Side-chain substitutions in a minibinder against a HigA antidote protein

The target was a bacterial addiction module antidote protein of the HigA family, and the starting design was a 66-residue helical minibinder. All structures and effects described here came from a prediction model, and real binding may differ.

Target sequence: MVEQLHPIHPGEILLEEFLKPLKISQYRLAKDITVPARRINEIVHGTRAVTPDTALRLSKYFGLSERYWLNIQTHYDLDVEKARLKDRLDQEVRVYLFPNSGQQPQMVREAKADFVDKTRVGTFAEPTKNES

Starting binder sequence: MKKEELKEAIYEFLKKKHGKYAEQQYEAMEDLSVKDIISIARLYSKLGSDDGKELAEEIEKALKEQ

The two are predicted to dock like this:
């Protein structure tokens, strides 16, 4: 059976795929991007998330997109939460049924459109307002 | 063609080096621009291993075909 199925924290990727191969210590990284060394240590040990502030600093330091570290963090957060939820998402959350969707979700509309509403004729049309 | 080919080349490199980390890094490149993908590839080519040199060659070839 596959042994590893758990999401890998961004800090492990930072350590193993960036710092170690480039021979950059955590202390040197923290100094070079002007953050407390404890922040880097906590990220590497998986106890602190990469926030936007840290992502901007890391991305500038390594010459990468500011999205790179946030994408890793977001995928990690989602994978962790999916593992915690297991089947509960399907059991506890309803799917919004768009008006007029019939059996085919992509016919959802914009629905109303079909209607451009001309006026709610006198049926009991609930005033599907457009939200605003 | 070129962006996705670069992403696949980086993915194959990461699988050879540390397969454990390849998938999450590949997913992180989903919405990045070609320029960003090139920056990632160049960073990895600086690792100095034979695999990193091979990746750099593949990337430079892909860039010339642009």
């Amino acid at each position: 059976m596959v042994e590893q199925l758990h999401p890998i924290h961004p800090g492990e990727i930072l350590l193993e795929e960036f710092l170690k191969p480039l021979k950059i210590s955590q202390y040197r990284l923290a100094k070079d991007i002007t953050v407390p060394a404890r922040r880097i240590n906590e990220i590497v040990h998986g106890t602190r998330a990469v926030t936007p502030d840290t992502a901007l600093r890391l991305s500038k330091y390594f010459g990468l997109s500011e999205r790179y570290w946030l994408n890793i963090q977001t995928h990690y957060d989602l994978d962790v939460e999916k593992a915690r939820l297991k089947d509960r998402l399907d059991q506890e959350v309803r799917v919004y049924l768009f008006p007029n969707s019939g059996q085919q979700p992509q016919m959802v509309r914009e629905a109303k459109a079909d209607f451009v509403d001309k006026t709610r004729v006198g049926t009991f049309a609930e005033p599907t307002k457009n939200e605003s | 063609m070129k962006k996705e080919e670069l992403k696949e080349a980086i993915y194959e490199f990461l699988k050879k080096k540390h397969g454990k980390y390849a998938e999450q890094q590949y997913e992180a490149m989903e919405d990045l621009s070609v320029k960003d993908i090139i920056s990632i590839a160049r960073l990895y080519s600086k690792l100095g291993s034979d695999d990193g040199k091979e990746l750099a060659e593949e990337i430079e070839k892909a860039l010339k075909e642009q």

The binder was modelled with its second and third helices against the target. On helix 2, Lys20, Tyr21, Gln24 and Gln25 met a patch formed by target Ile8, Glu12, Ile13, Glu16 and Glu17, while Ala28 rested on target Asn71 and Ile72. In the following loop, the binder's Asp31 and Leu32 touched target Arg67. On helix 3, Ile40, Leu43 and Leu47 covered a hydrophobic surface made of target Phe18, Leu22, Leu64 and Tyr68. This design served as the first running best.

Candidate 1 combined L32Y and L43S. Its complex with the target was predicted to be weaker than that of the running best. The binder's Leu32 had rested on target Arg67, and Leu43 on target Phe18 and Leu64. The variant could not be placed reliably. Serine would leave that hydrophobic patch poorly covered, though the bulkier tyrosine may also have contributed.

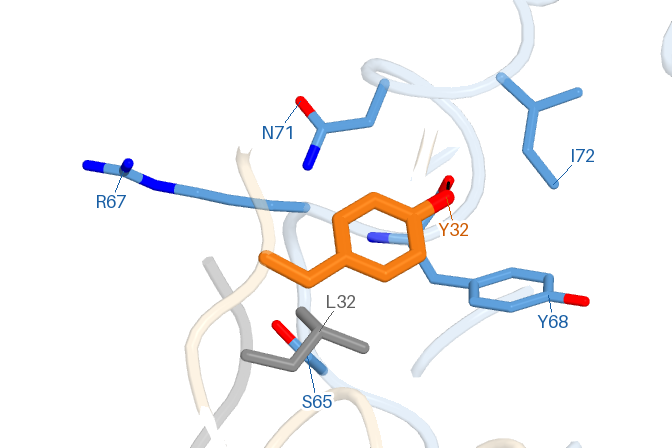
L32Y near target Ser65, Arg67, Tyr68 and Asn71, with the old side chain gray, the new one orange and target residues blue. In every panel, a dashed line is a polar contact in that particular model; some don't hold up in repeat predictions, and the text doesn't count them.

Candidate 2, with Q25F and A28G, was expected to bind less tightly than the running best. The binder's Gln25 had hydrogen-bonded to target Glu17 and Tyr68, which a phenylalanine side chain cannot do. Glycine removed the methyl group that Ala28 had set against target Asn71 and Ile72. No dependable pose emerged to show which change mattered.

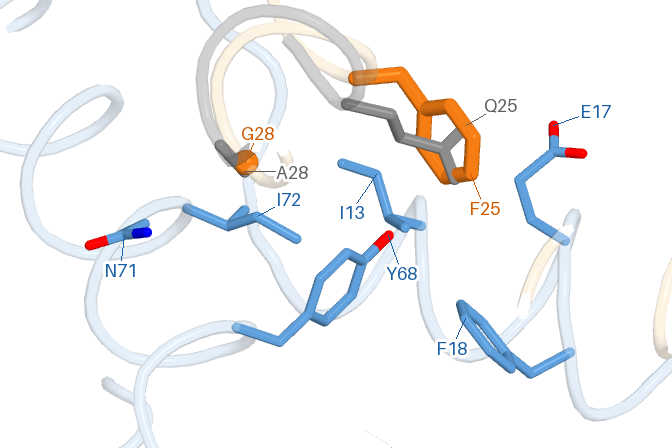
Q25F and A28G with target Ile13, Glu17, Tyr68, Asn71 and Ile72.

Candidate 3 carried K17Y and A28L. Under these substitutions, predicted binding was worse. Lys17, on binder helix 1, had only grazed target Glu17 and Pro21, whereas Ala28 lay close enough to hydrogen-bond to target Asn71 through its backbone. The variant's placement was uncertain, but leucine may have been too large for so close an approach.

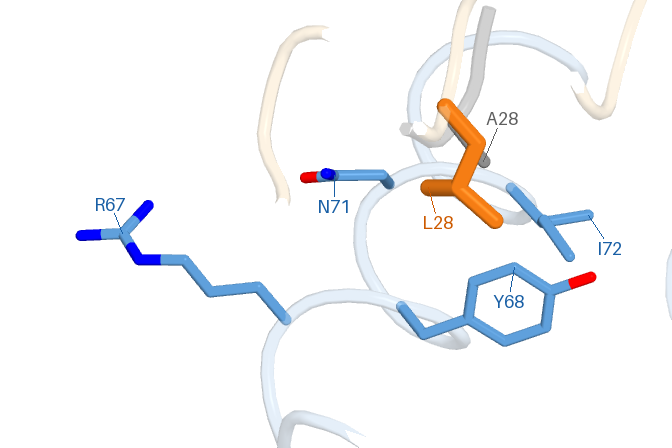
A28L laid onto the earlier pose, beside target Arg67, Tyr68, Asn71 and Ile72.

Candidate 4 introduced H18Y and D31M, and its affinity was predicted to fall. The binder's His18 had hydrogen-bonded to target Glu17, and Asp31 had formed a salt bridge with target Arg67 and a hydrogen bond with target Asn71. The model found no convincing arrangement for the variant. Disturbing polar contacts in both loops was a plausible cause.

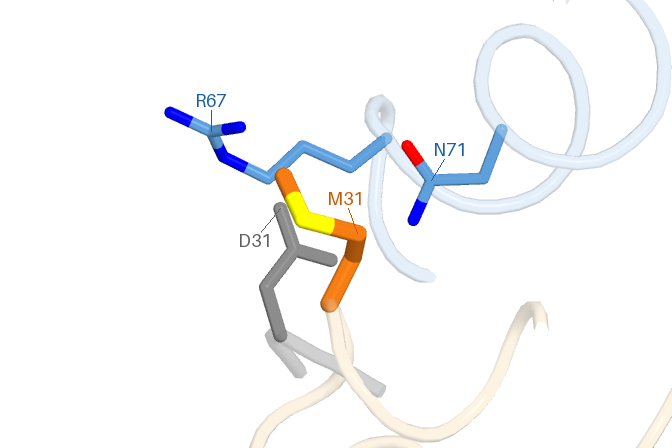
D31M laid onto the earlier pose, beside target Arg67 and Asn71.

Candidate 5 paired K17R with Y44F. The complex was predicted to hold more tightly than that of the running best. Where lysine had made only glancing contact, the binder's Arg17 formed a salt bridge with target Glu17, probably helped by its broad guanidinium group. On helix 3, Tyr44 had skimmed target Phe18 and Tyr68, while the more hydrophobic Phe44 settled against target Phe18. Either could explain the gain, and both were carried forward.

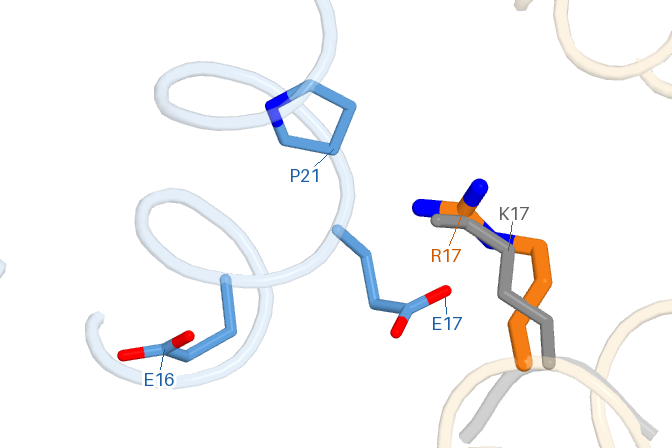
K17R near target Glu16, Glu17 and Pro21, with the old binder laid onto the new pose.

Candidate 6, bearing L32R and L47M, was expected to bind more weakly than the new running best. The binder's Met47 touched target Pro21 and Leu22 just as leucine had. Arg32 found no lasting partner, in a spot where leucine had lightly brushed target Arg67 and its neighbours. Despite some new contacts on helix 2, the binder's Asp31 lost its salt bridge to target Arg67. A second positive charge there may have been disruptive.

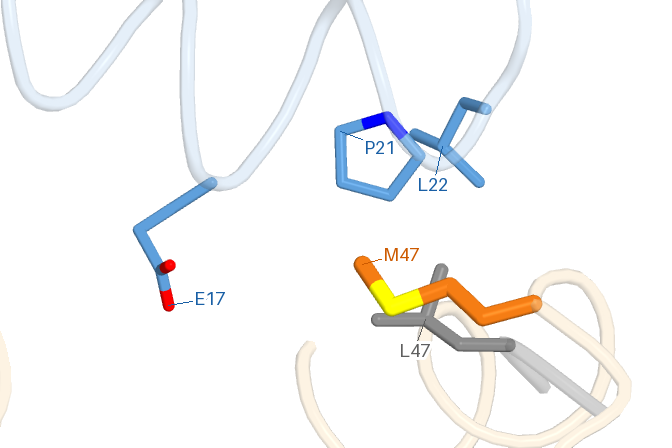
L47M with target Glu17, Pro21 and Leu22.

Candidate 7 carried E27Q and V34L, under which modelled binding improved. The binder's Glu27 had only just reached target His75, but Gln27 lay against it. In the starting design, Glu27 had also sat near target Asp79, so the neutral amide may have relieved repulsion. Neither valine nor leucine at binder position 34 made steady contact with the target, so any contribution there was presumably indirect. Both substitutions entered the running best.

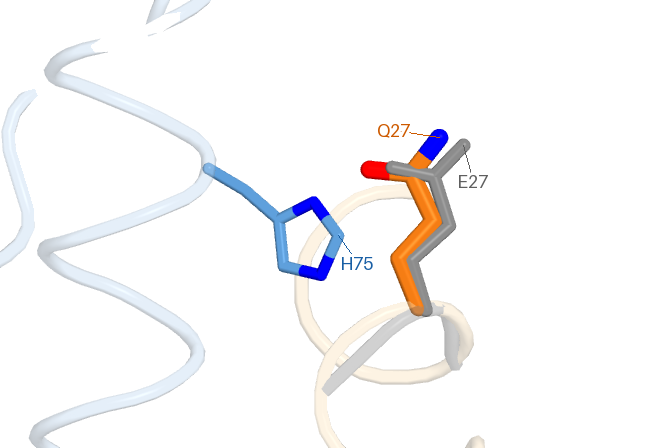
E27Q beside target His75.

Candidate 8 made the substitutions Q24F and F44Y, and its computed affinity dropped. The binder's Phe24 still touched target Ile8, but lacked the hydrogen bond to its backbone and the contact with target Ile13 that glutamine had provided. The restored Tyr44 traded packing against target Phe18 for a hydrogen bond to target Tyr68. Poorer hydrophobic fit at either site could have been responsible.

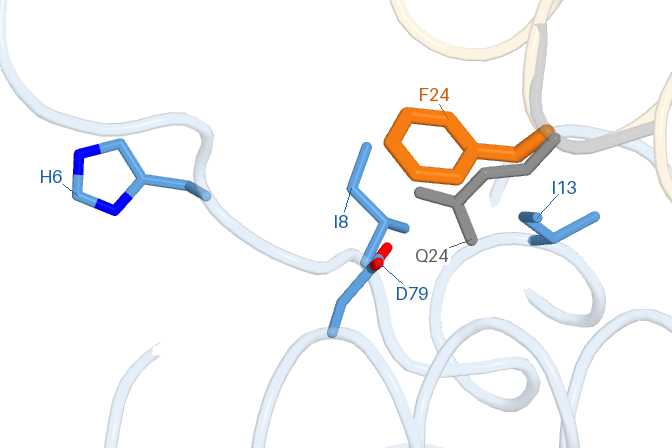
Q24F near target His6, Ile8, Ile13 and Asp79, with the old binder laid onto the new pose.

Candidate 9 changed the loop after helix 2 with L32T and S33D. The complex was predicted to be far weaker than that of the running best. The binder's Leu32 had lain against target Ser65 and Arg67, but the shorter threonine only grazed Ser65. Asp33 lost serine's faint contact with target Arg67, despite its complementary charge. The binder's Ala28 and Asp31 also lost contacts with target Asn71, suggesting that the loop sat less snugly.

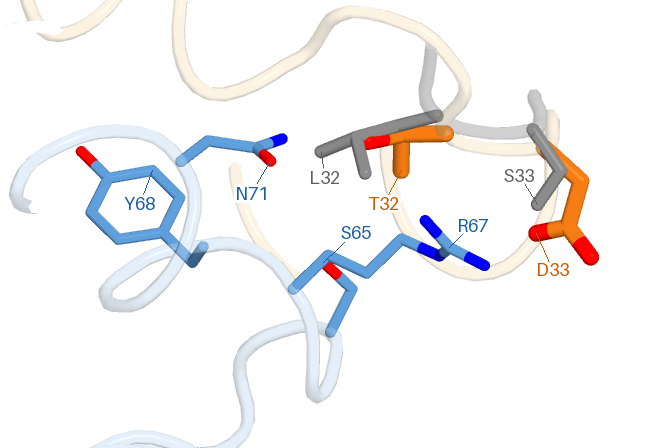
L32T and S33D with target Ser65, Arg67, Tyr68 and Asn71.

Candidate 10, with H18Y and D36Y, was expected to bind much less tightly than the running best. The binder's His18 had packed against and hydrogen-bonded to target Glu17, and Asp36, on helix 3, had touched target Ser65. The variant had no trustworthy pose. One or both tyrosines may have been too bulky.

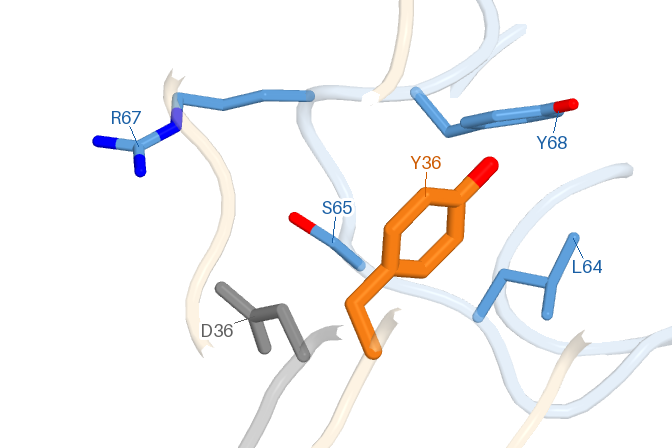
D36Y laid onto the earlier pose, beside target Leu64, Ser65, Arg67 and Tyr68.

Candidate 11 carried Y21N and Q24W. With this pair, predicted binding was far worse. The binder's Tyr21 had spread across target Ile8, Glu12, Ile13, Glu16 and Glu17 while hydrogen-bonding to Glu12, and Gln24 had sat against both isoleucines. The new contacts could not be established. Asparagine was probably too small to replace the ring, and tryptophan may have crowded target Ile8.

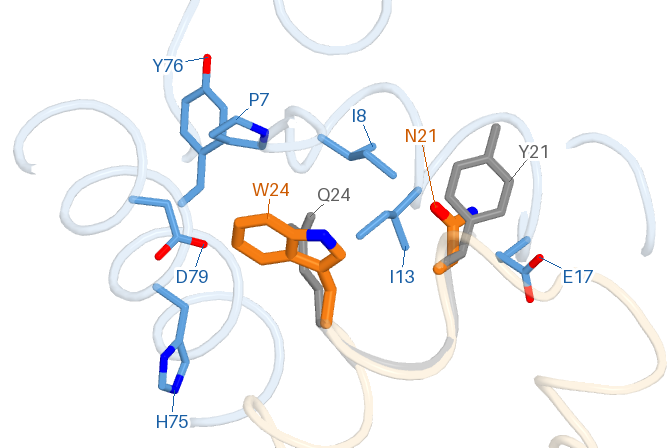
Q24W and Y21N laid onto the earlier pose, near target Ile8, Ile13, Glu17 and Tyr76.

Candidate 12 introduced R17E and Y21R, and its affinity was predicted to fall steeply. The first substitution put a negative charge where the binder had formed a salt bridge with target Glu17. The second offered a positive charge to the target's glutamates but gave up the aromatic ring. Either loss might explain why the model could not settle on a complex.

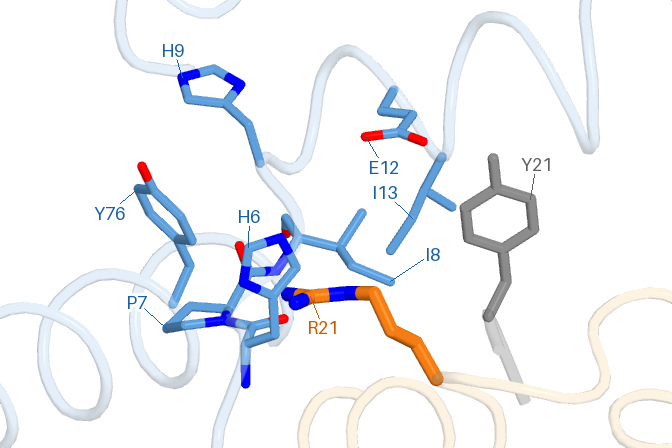
Y21R laid onto the earlier pose, near target Ile8, His9, Glu12 and Ile13.

Candidate 13 altered helix 3 with I40R and L47F. The modelled complex was much weaker than that of the running best. The binder's Ile40 had packed against target Leu64 and Tyr68, and Leu47 against target Pro21 and Leu22. No reliable pose was found. Burying arginine in a hydrophobic patch would probably be costly, and the phenylalanine may also have fitted poorly.

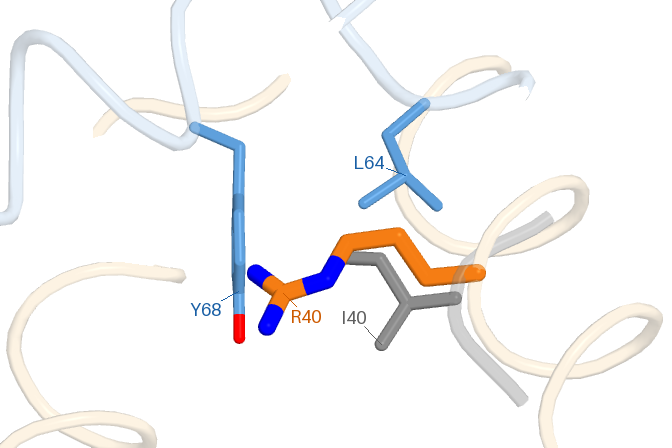
I40R laid onto the earlier pose, beside target Leu64 and Tyr68.

Candidate 14, bearing R17Q and Y21K, was expected to bind far more weakly than the running best. Neutral glutamine could not keep the salt bridge to target Glu17, and a flexible lysine was unlikely to cover target Ile8 and Ile13 as tyrosine had. The binder's position was again unresolved. As in candidate 12, a positive charge at binder position 21 did not make up for the combined losses.

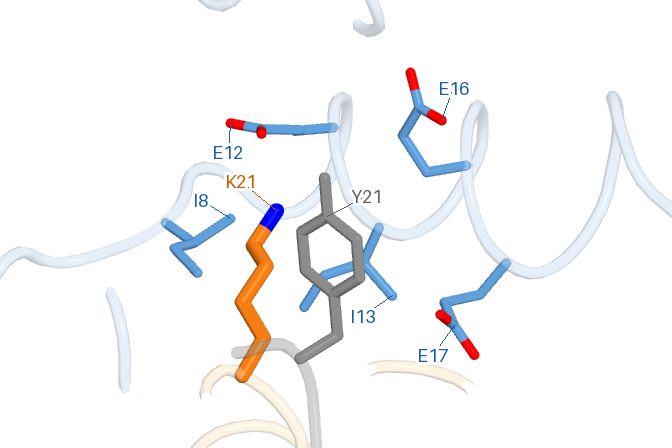
Y21K laid onto the earlier pose, near target Ile8, Glu12, Ile13, Glu16 and Glu17.

Candidate 15 combined A28G and L47I, and predicted binding was better. The binder's Gly28 gave up alanine's packing against target Tyr68, Asn71 and Ile72 but kept the backbone hydrogen bond to Asn71. The binder's Glu30 gained hydrogen bonds to target Asn71 and His75, while Asp31 lost its own to Asn71. Ile47 retained leucine's contacts with target Pro21 and Leu22. Glycine may have let the end of helix 2 reseat, and its presence here pointed to Q25F as the likelier problem in candidate 2. Both substitutions were kept.

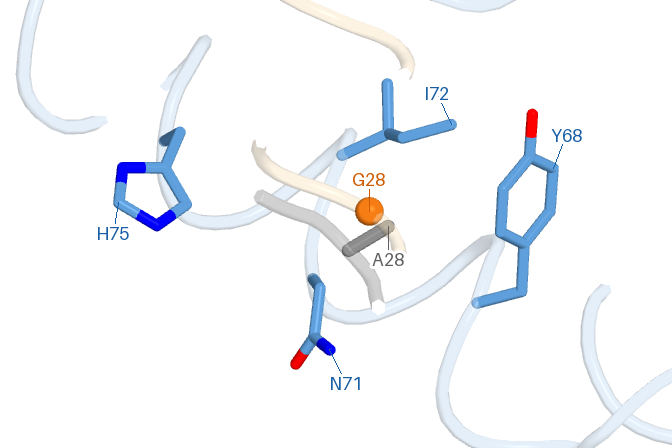
A28G with target Tyr68, Asn71, Ile72 and His75.

Candidate 16 carried H18N and Q24A, and its computed affinity rose. The binder's Asn18 only brushed target Glu17, to which histidine had hydrogen-bonded. Ala24 stayed against target Ile8 but lost the hydrogen bond to its backbone and the contact with target Ile13. These losses did not explain the gain. Elsewhere, however, the binder's Arg17 added a hydrogen bond to the backbone of target Glu17, and Glu30 packed against target His75, so smaller side chains may have allowed a closer fit. This candidate became the running best.

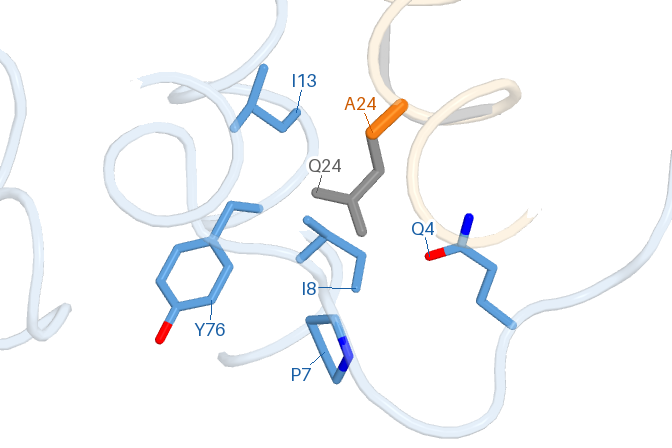
Q24A near target Gln4, Pro7, Ile8, Ile13 and Tyr76.

Candidate 17 paired Y21Q with M29W. The complex was predicted to be much weaker than that of the running best. The binder's Gln21 kept the hydrogen bond to target Glu12, but of tyrosine's broad packing only the contact with target Ile13 remained. The binder's Lys20 also lost its salt bridge to target Glu12. Trp29 rested on target Tyr68, which methionine had hardly touched, yet this did not compensate. The tyrosine's ring therefore seemed to matter beyond its hydrogen bond.

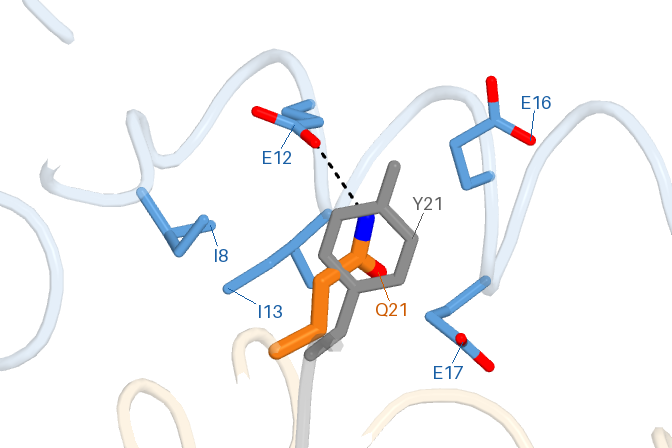
Y21Q with target Ile8, Glu12, Ile13, Glu16 and Glu17.

Candidate 16 was the best design overall, with a confidently modelled interface and far better predicted binding than the start. It carried K17R, H18N, Q24A, E27Q, A28G, V34L, Y44F and L47I.

Final binder sequence: MKKEELKEAIYEFLKKRNGKYAEAQYQGMEDLSLKDIISIARLFSKIGSDDGKELAEEIEKALKEQ

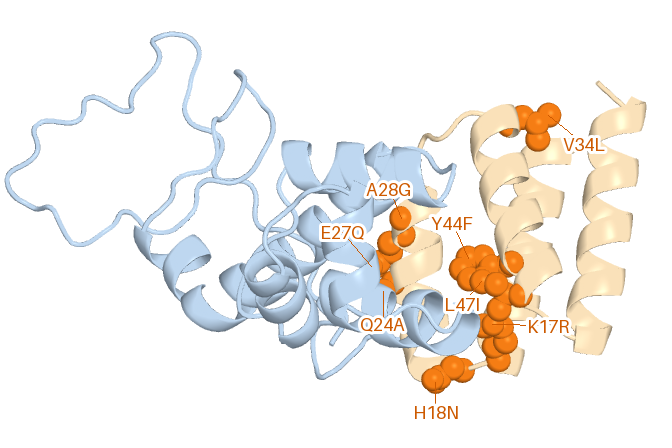
The final complex, with the target pale blue, the binder pale orange and side chains that differ from the start as orange spheres.

Because substitutions always came in pairs, the preferences at single positions were inferences. On helix 2, the predictions favored tyrosine at binder position 21, lying across target Ile8, Ile13 and the nearby glutamates. Every candidate that replaced it fared far worse. Around it, they favored Arg17 and Lys20 to pair with target Glu17 and Glu12, and Gln25 to hydrogen-bond to target Tyr68. Small side chains suited binder positions 24 and 28, with asparagine at 18 and neutral glutamine at 27.

In the loop after helix 2, the favored arrangement placed the binder's Glu30 against target Asn71 and His75, with Asp31 and Leu32 beside target Arg67. On helix 3, the hydrophobic Ile40, Leu43, Phe44 and Ile47 covered target Phe18, Leu22, Leu64 and Tyr68. The predictions argued against polar or charged residues on that face, bulky rings at binder positions 18, 24, 25 and 36, a large side chain at 28, replacement of Leu32, and loss of the positive charge at binder position 17.